Biochemist: What is the target, and how does the starting design sit on it?

The target, a Bacillaceae transcriptional regulator or possibly one domain of it: MFFINLDKQERKKLIKIIEKHLKNYNNYKVAAINIKEQIERLLPTQRSTESTKMDYPTDSFKKLENELAEVEVLMESIERAVAELSPVEKEFIKYRYFNNWSINKSAMEIGYNDKALFTIRNQAMDKLIISMGGLMFTELPEETRKIN

The starting design, a 77-residue minibinder: MSEISREVLEEKSREFNVSPSQYERVRRKLEKYEEELLRKFGGSLSEEEYRDLVKEFVLELIFPELDGVDDEEEEEQ

In silico complex, binder last:
């Protein structure tokens, strides 16, 4: 696997990218909802008159669909990768990144000390480096950068 | 650097076996963070509140410092 023999500096860079995606997971969900609503508003407005398809309509509609697809790929990749983690690793990711809890609060809720939490983090990140490999070189979609 | 911050940094550095170079990087950032805390809160934090903020900040720095460094980088080859 192309990430199995990473040196330590590359590992650090990849973990930073993974953390950024995990911290943005809920933003991707909100962005997807908002984009879907924009698409739906274009469709009902255009069913009966000239310009029935869209006002600007092919460019704007296609751009929204492309942005939605990009956001959904990010969401689904994160969801699949997290699903493969152990139960305690899932709780750590949920608390630390999805809920944006502090390290201290996450440790307290899971019932682990700081060092045990770091071990769980490392185990999760090692798995995510492999499972989220396709996302590690993908930049955030333009719409999600504006939302962030 | 305050006594509380020094105590937290030293404790966590021992717990996680932070190298001298990593320690110095964290220490410098912690000093800047203390300046920010003073600006934001003006010394209104209780000792416990201040320690909790510093502890969290130190851990937030130590975890990434350890991601790119293994124990062998600091040892003789």
């Amino acid at each position: 696997m192309f990430f199995i023999n990473l040196d330590k500096q590359e590992r650090k860079k990849l973990i930073k990218i993974i953390e950024k995606h995990l911290k943005n997971y809920n933003n991707y969900k909100v962005a997807a909802i908002n984009i879907k609503e924009q698409i739906e508003r274009l469709l009902p407005t255009q069913r009966s008159t000239e310009s029935t398809k869209m006002d600007y309509p092919t460019d704007s509609f296609k751009k929204l669909e492309n942005e939605l697809a990009e956001v959904e790929v990010l969401m689904e990749s994160i969801e699949r990768a997290v699903a493969e983690l152990s139960p305690v690793e899932k709780e750590f990711i949920k608390y630390r990144y999805f809920n944006n809890w502090s390290i201290n609060k996450s440790a307290m809720e899971i019932g682990y000390n700081d060092k045990a939490l770091f071990t769980i983090r490392n185990q999760a990140m090692d798995k995510l480096i492999i499972s989220m490999g396709g996302l590690m070189f993908t930049e955030l979609p333009e719409e999600t950068r504006k939302i962030n | 650097m305050s006594e509380i911050s020094r105590e937290v940094l030293e404790e966590k550095s021992r717990e996680f076996n932070v190298s001298p170079s990593q320690y110095e990087r964290v220490r410098r950032k912690l000093e800047k963070y203390e300046e920010e805390l003073l600006r934001k809160f003006g010394g209104s934090l209780s000792e416990e509140e201040y320690r909790d903020l510093v502890k969290e900040f130190v851990l937030e720095l130590i975890f990434p410092e350890l991601d790119g460094v293994d124990d062998e980088e600091e040892e003789e080859q």

Structural biologist: The structures are computed, and every effect on binding is judged from a prediction rather than measured. The binder's third helix makes most of the contacts, lying across target Ile103 and Phe118, with acidic side chains reaching target Arg11, Arg96 and Arg121. From the first helix, binder Phe16 rests against target Asp114, Lys115 and Phe118, while binder Lys12 pairs with that aspartate.

Biochemist: Take p.Gly68Ala, in a binder loop. The glycine only grazes target Lys8, Gln9 and Lys12. What does a methyl group do?

Structural biologist: It is predicted to be harmless, with no gain. Alanine settles against target Lys8 and Lys12, apparently adding too little to matter. The starting design remains the reference, the best so far, on which each mutant is built and judged.

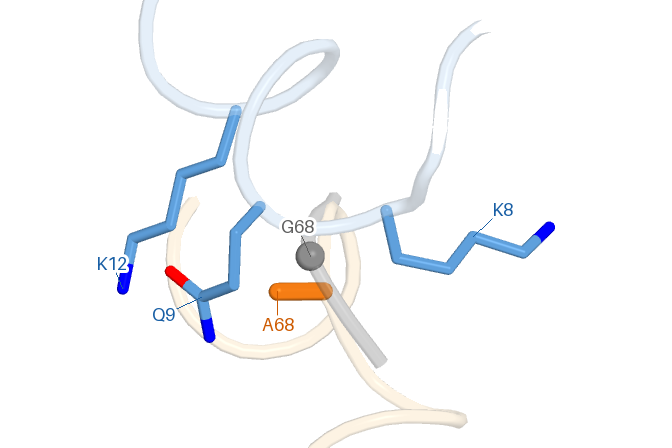
p.Gly68Ala by target Lys8, Gln9 and Lys12, with the old side chain gray, the new one orange and target residues blue. Each close-up shows one of several predicted models, with close polar atoms joined by dashes; the text goes by what most predictions agree on, which may be fewer bonds.

Biochemist: What about p.Pro20Glu, in the binder's second helix, where proline has no lasting contact with the target?

Structural biologist: The mutant ranks about level and is not kept. Glutamate finds no partner either, which probably explains the indifference.

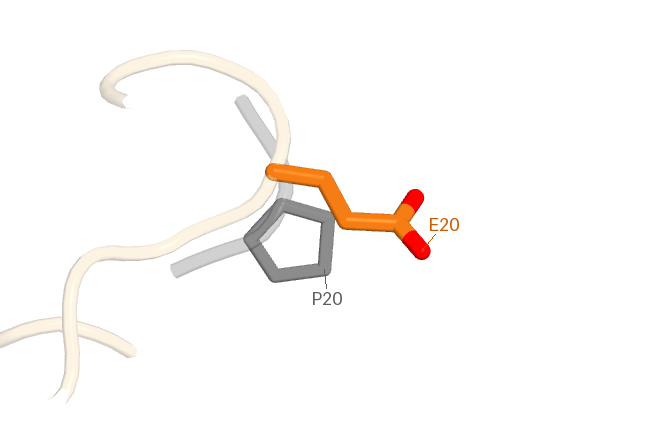
p.Pro20Glu, with no target residue close enough to draw.

Biochemist: In the fourth helix, p.Asp71Glu lengthens an acid that also lacks a steady partner.

Structural biologist: That ranks higher and becomes the reference. The glutamate makes no consistent contact, so the contacts don't explain the gain. Glutamate generally suits helices better than aspartate, which might contribute.

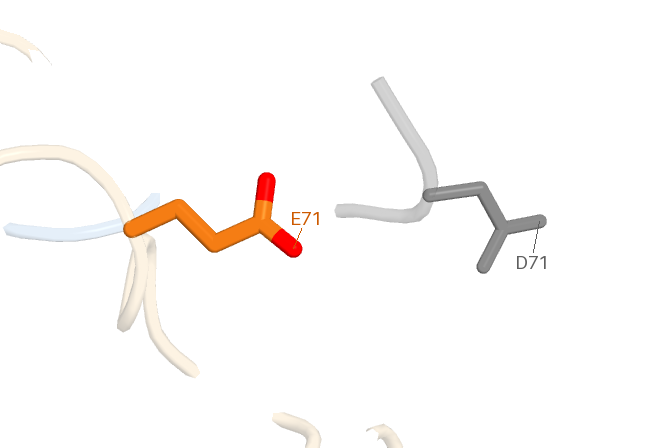
p.Asp71Glu, with the old binder laid onto the new pose and no target residue near enough to draw.

Biochemist: Binder Asp67, in the third helix, forms salt bridges with target Arg11 and Arg121 and lies against target Lys12 and Ile15. How does p.Asp67Gln fare?

Structural biologist: The modelled interaction gets far weaker, and the mutant cannot be placed reliably. A neutral amide presumably cannot replace a negative charge between arginines.

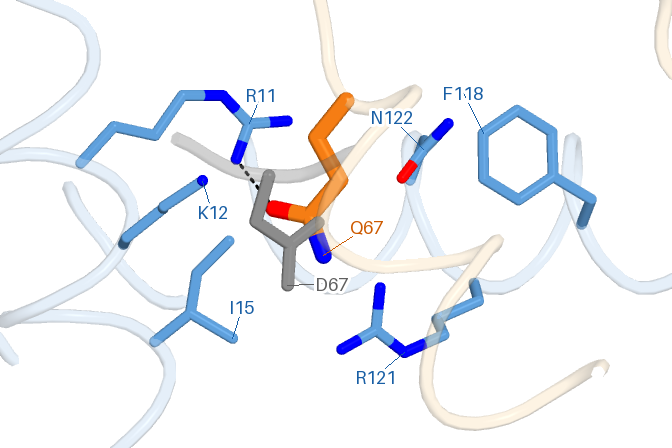
p.Asp67Gln with target Arg11, Lys12, Ile15 and Arg121.

Biochemist: On the same helix, Glu56 rests on target Ser102 and Ile103, and hydrogen-bonds to the backbone of Ile103 and Asn104 and to the Asn104 side chain. And p.Glu56Met?

Structural biologist: It ranks far lower, with no trustworthy pose. Methionine has similar reach but is a poor hydrogen-bond acceptor, so it probably leaves those polar groups unsatisfied.

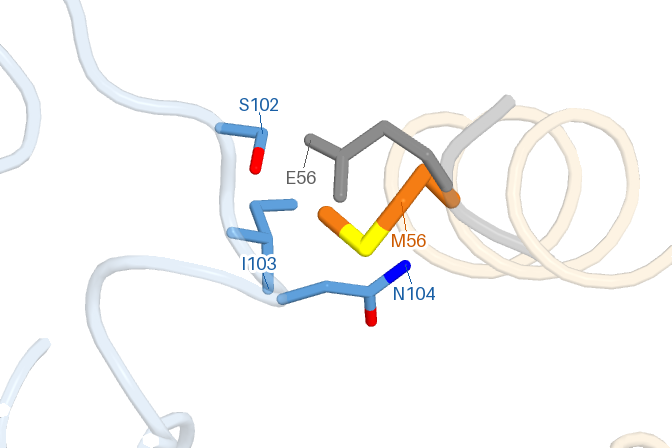
p.Glu56Met laid onto the earlier design's pose, by target Ser102, Ile103 and Asn104.

Biochemist: A turn along, binder Leu59 nestles against target Ile103 and Asp114. What happens with p.Leu59Gln?

Structural biologist: Predicted affinity decreases sharply, and the binder's position becomes uncertain. Leucine's particular nonpolar shape may be what fits against that isoleucine.

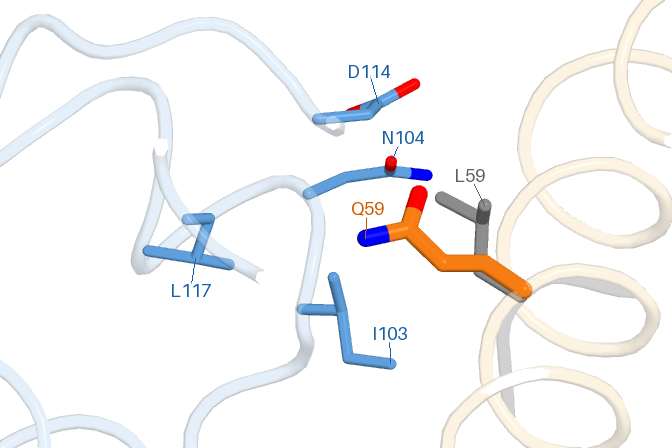
p.Leu59Gln laid onto the earlier design's pose, near target Ile103 and Asp114.

Biochemist: Then p.Glu60Tyr. This binder glutamate pairs with target Arg96 and leans on target Ile103.

Structural biologist: The substitution is predicted to be very harmful. No dependable pose emerges, but tyrosine cannot form the salt bridge, and its ring may be hard to accommodate.

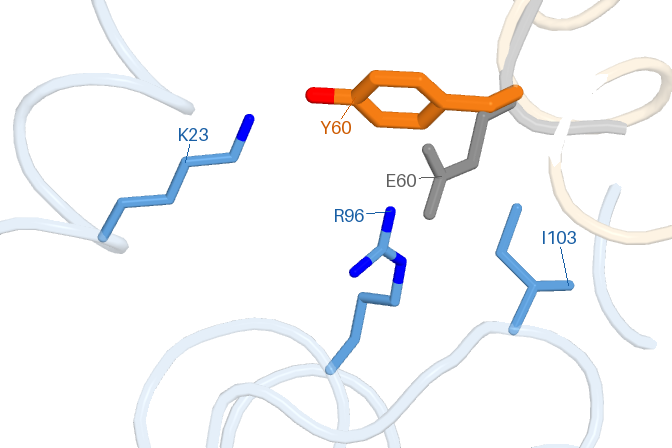
p.Glu60Tyr laid onto the earlier design's pose, with target Lys23, Arg96 and Ile103.

Biochemist: Binder Leu66 sits against target Phe118. How does an aromatic do there, in p.Leu66Tyr?

Structural biologist: Much worse than the reference in the ranking. The binder shifts, tyrosine merely brushes target Arg121 and Asn122, and binder Asp67 comes away from target Lys12 and Ile15. The larger ring seems not to fit where leucine does.

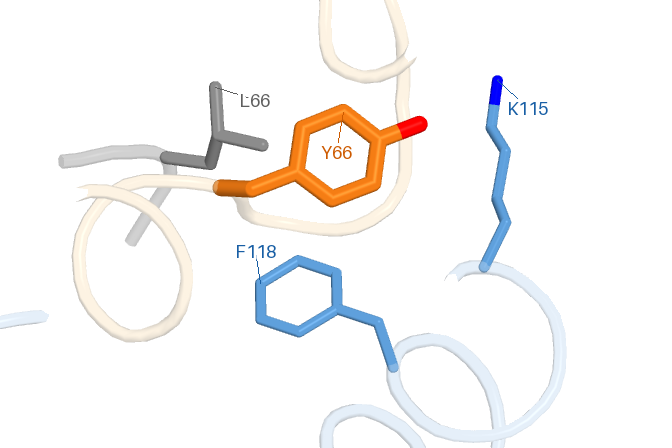
p.Leu66Tyr by target Lys115 and Phe118.

Biochemist: Back at binder Leu59, against target Ile103 and Asp114, what does p.Leu59Asn do?

Structural biologist: The modelled interaction gets much weaker. Asparagine hydrogen-bonds to target Asp114 but leaves Ile103, and binder Lys55 loses target Asn104 and Asp114. Binder Glu56 trades its bond to the target Ile103 backbone for one to Ser102, while binder Glu60 picks up that backbone. New hydrogen bonds apparently don't make up for leucine's fit.

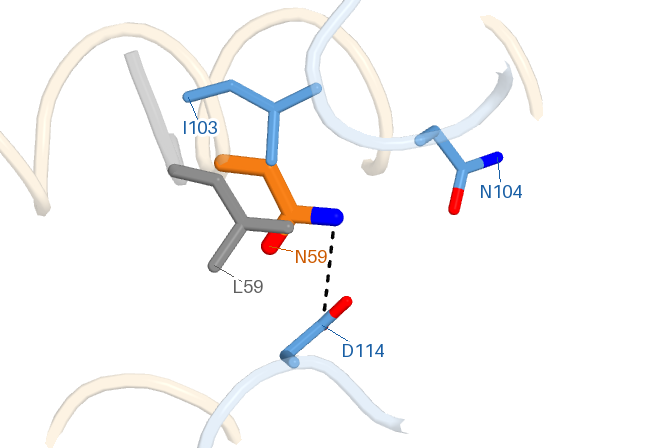
p.Leu59Asn among target Ile103, Asn104 and Asp114.

Biochemist: In the first helix, binder Glu15 sits near the like charge of target Asp114 and hydrogen-bonds to target Lys115 through backbone. p.Glu15Arg reverses its charge.

Structural biologist: And it ranks far worse. Arginine does form a salt bridge with target Asp114 and a hydrogen bond to Asn113, but the pose moves. Binder Lys55 loses target Asn104 and Asp114, and binder Glu56 loses the Ile103 backbone. The local pairing probably costs the third helix its seating.

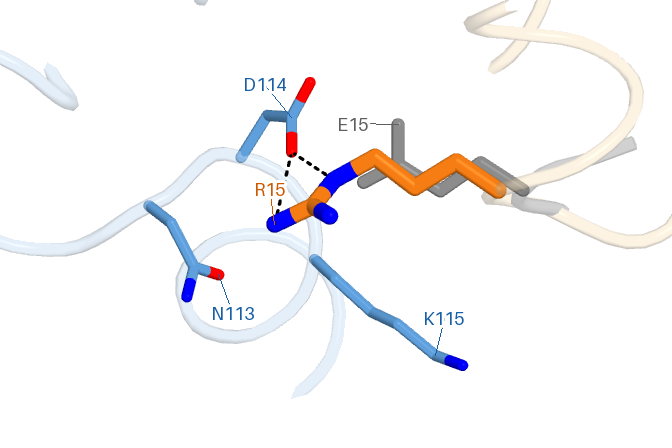
p.Glu15Arg with target Asn113, Asp114 and Lys115.

Biochemist: What of p.Pro64Ser? This proline in the binder's third helix only skims target Lys12 and Arg121.

Structural biologist: Predicted affinity increases, and this mutant becomes the reference. Ser64 makes a backbone hydrogen bond with target Lys12. Further along, binder Asp70 gains a salt bridge to target Lys16, and binder Glu71 to target Lys13. Removing proline's constraint may let this acidic stretch approach the lysines.

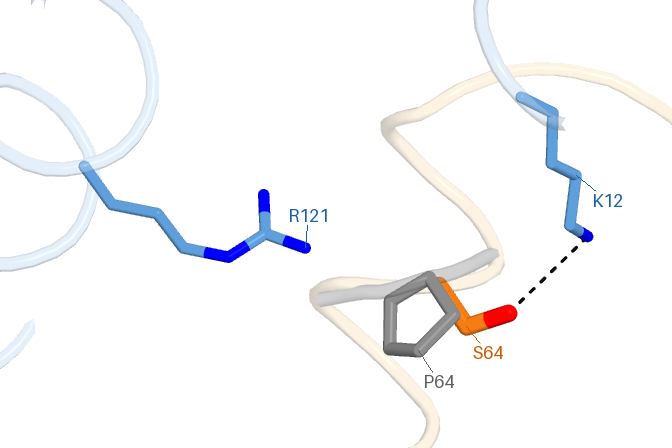
p.Pro64Ser beside target Lys12 and Arg121.

Biochemist: With serine in place, how does p.Asp67Gln behave? The aspartate still bridges target Arg11 and Arg121 and touches Lys12 and Ile15.

Structural biologist: It is again predicted to be very harmful. Glutamine keeps a backbone hydrogen bond with target Arg11 and contact with Ile15, but no salt bridges. The contacts just gained by binder Ser64, Asp70 and Glu71 vanish, suggesting that the aspartate anchors this whole stretch.

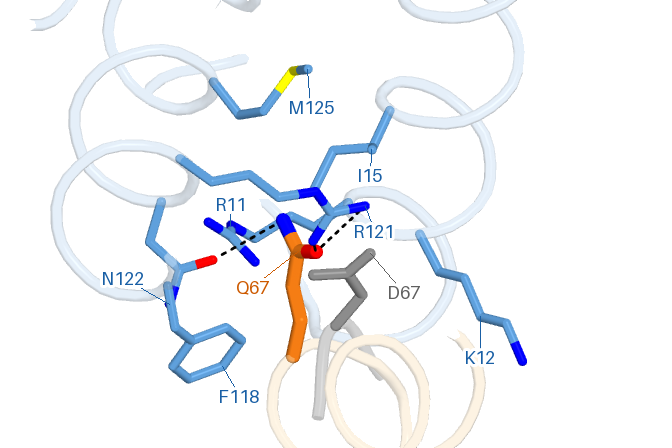
p.Asp67Gln with target Arg11, Ile15 and Arg121.

Biochemist: And p.Lys55Arg? In this reference, the binder lysine rests on target Asn104.

Structural biologist: The ranking hardly changes, so the lysine stays. Arginine holds no steady contact, and binder Glu56 loses a hydrogen bond to target Asn104. Neither contact seems essential.

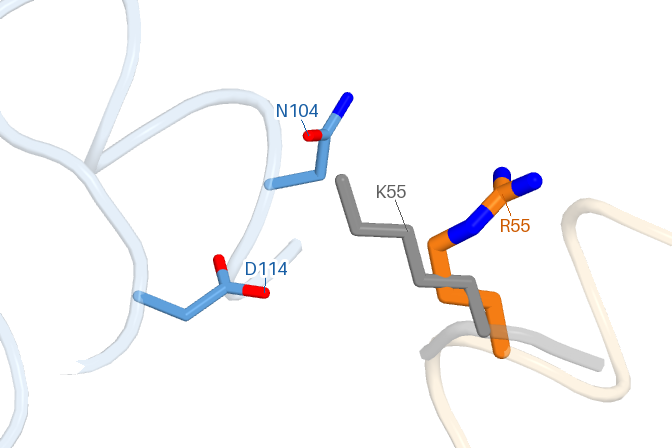
p.Lys55Arg near target Asn104 and Asp114.

Biochemist: Binder Phe63 lies among target Ile103, Phe118 and Arg121. What does the larger ring of p.Phe63Trp do?

Structural biologist: Predicted affinity is about unchanged, and it isn't carried forward. Tryptophan keeps those partners and adds target Phe92 and Leu117, but binder Glu60 slips off target Ile103 and binder Glu71 loses target Lys13. The gains and losses may cancel.

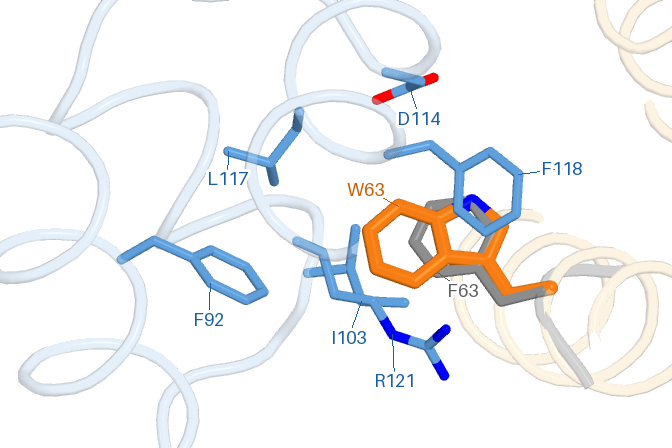
p.Phe63Trp among target Phe92, Ile103, Leu117, Phe118 and Arg121.

Biochemist: Now p.Asp67Trp, replacing the binder acid that pairs with target Arg11 and Arg121.

Structural biologist: That ranks far lower. Tryptophan spreads over target Arg11, Ile15, Phe118, Arg121, Asn122 and Met125, and hydrogen-bonds to Asn122. Yet the salt bridges are gone, and binder Glu56, Ser64 and Asp70 each lose a polar contact. As with glutamine, the missing charge is the likely cause.

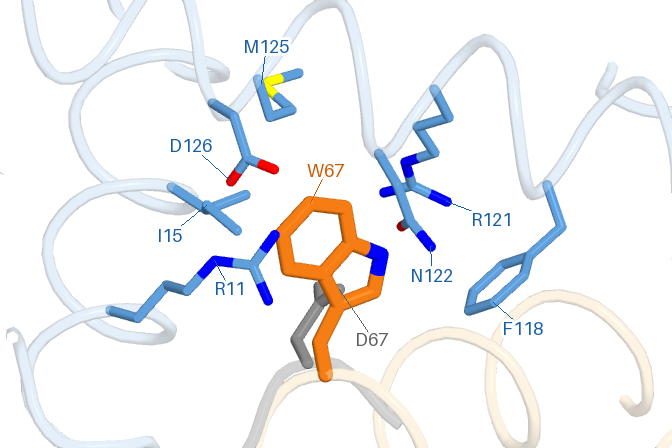
p.Asp67Trp with target Arg11, Phe118, Arg121, Asn122 and Met125.

Biochemist: p.Leu59Ile swaps in an isomer where the binder meets target Ile103 and Asp114.

Structural biologist: The modelled interaction weakens greatly. Isoleucine touches the same residues, but binder Glu56 loses a hydrogen bond to target Asn104, and binder Asp70 its salt bridges to target Lys12 and Lys16. Taken with glutamine and asparagine, this suggests the site needs leucine's shape, and being nonpolar is not enough.

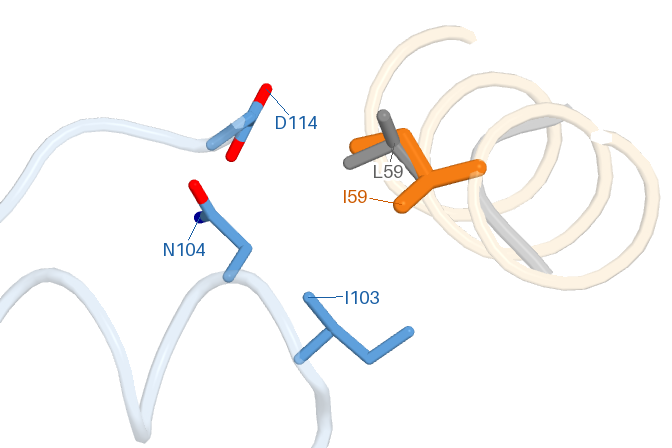
p.Leu59Ile by target Ile103, Asn104 and Asp114.

Biochemist: In the loop, binder Gly68 now just brushes target Lys8 and Lys12. How about p.Gly68Trp?

Structural biologist: Predicted affinity decreases steeply. The ring lies on target Gln9 and Lys12, while binder Asp67 loses target Ile15 and binder Asp70 loses target Lys12 and Lys16. Since alanine was tolerated earlier, bulk probably displaces the neighboring acids.

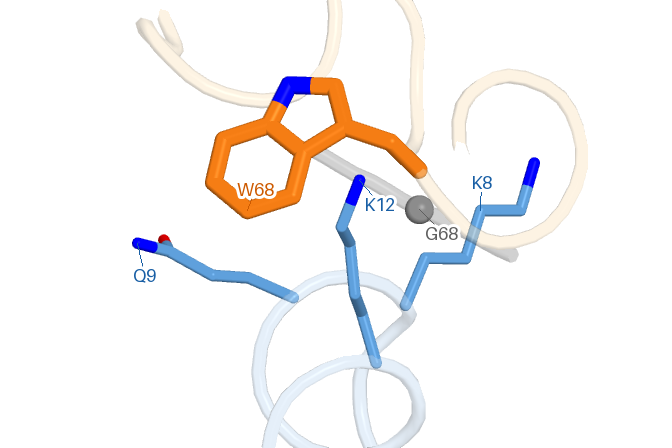
p.Gly68Trp by target Lys8, Gln9 and Lys12.

Biochemist: And p.Glu56Lys, where the binder glutamate touches target Ser102 and hydrogen-bonds to Ile103 and Asn104?

Structural biologist: It ranks far worse. Lysine keeps only the contact with target Ser102. Binder Leu59 gains target Asn104, but binder Asp70 and Glu71 lose their salt bridges. Like methionine, lysine presumably fails to supply the acceptors this spot needs.

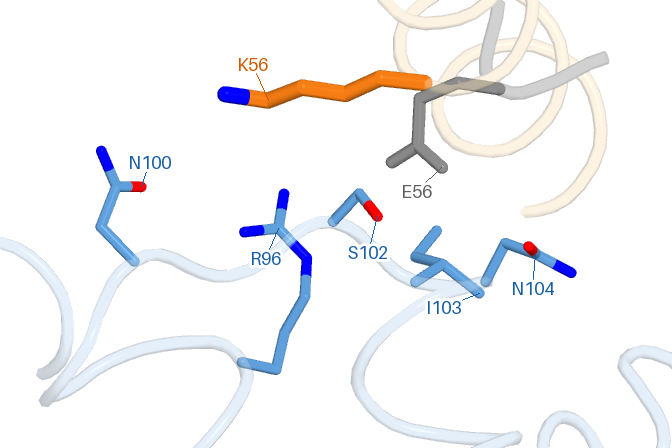
p.Glu56Lys near target Arg96, Ser102, Ile103 and Asn104.

Biochemist: Which design comes out on top?

Structural biologist: The one carrying p.Asp71Glu and p.Pro64Ser. It ranks far better than the start, and its interface is confidently predicted.

Its sequence: MSEISREVLEEKSREFNVSPSQYERVRRKLEKYEEELLRKFGGSLSEEEYRDLVKEFVLELIFSELDGVDEEEEEEQ

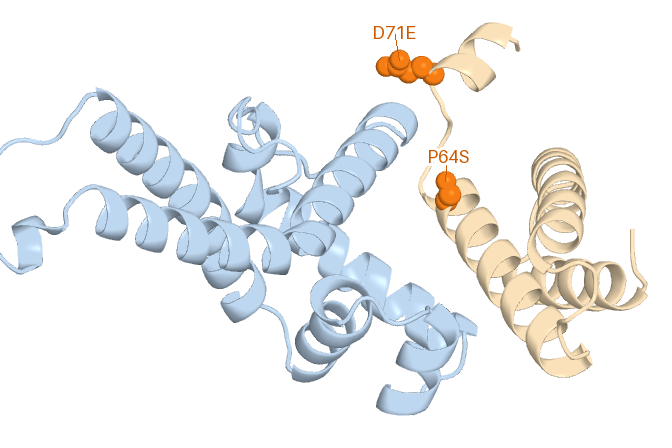
The final complex, with the target pale blue, the binder pale orange and the side chains that differ from the start as orange spheres.

Biochemist: So what does this target want from a binder?

Structural biologist: The predictions favor a closely fitted nonpolar center flanked by acids. On the binder, that means Leu59 against target Ile103, Leu66 against target Phe118, and an aromatic at 63 between them, with phenylalanine and tryptophan about equal. Binder Phe16 also contacts this patch, though it is untested.

Around that center, they favor binder Glu56 hydrogen-bonding to target Ile103 and Asn104, Glu60 pairing with target Arg96, and Asp67 between target Arg11 and Arg121. Serine at 64 and glutamate at 71 are preferred, with the binder's acidic stretch meeting target Lys12, Lys13 and Lys16. Binder positions 20 and 55 tolerate the substitutions tried.

They argue against removing the acids at 56, 60 and 67, reshaping Leu59, adding large rings at 66 or 68, or placing arginine at 15. An attractive new contact tends not to pay when it unseats the existing ones.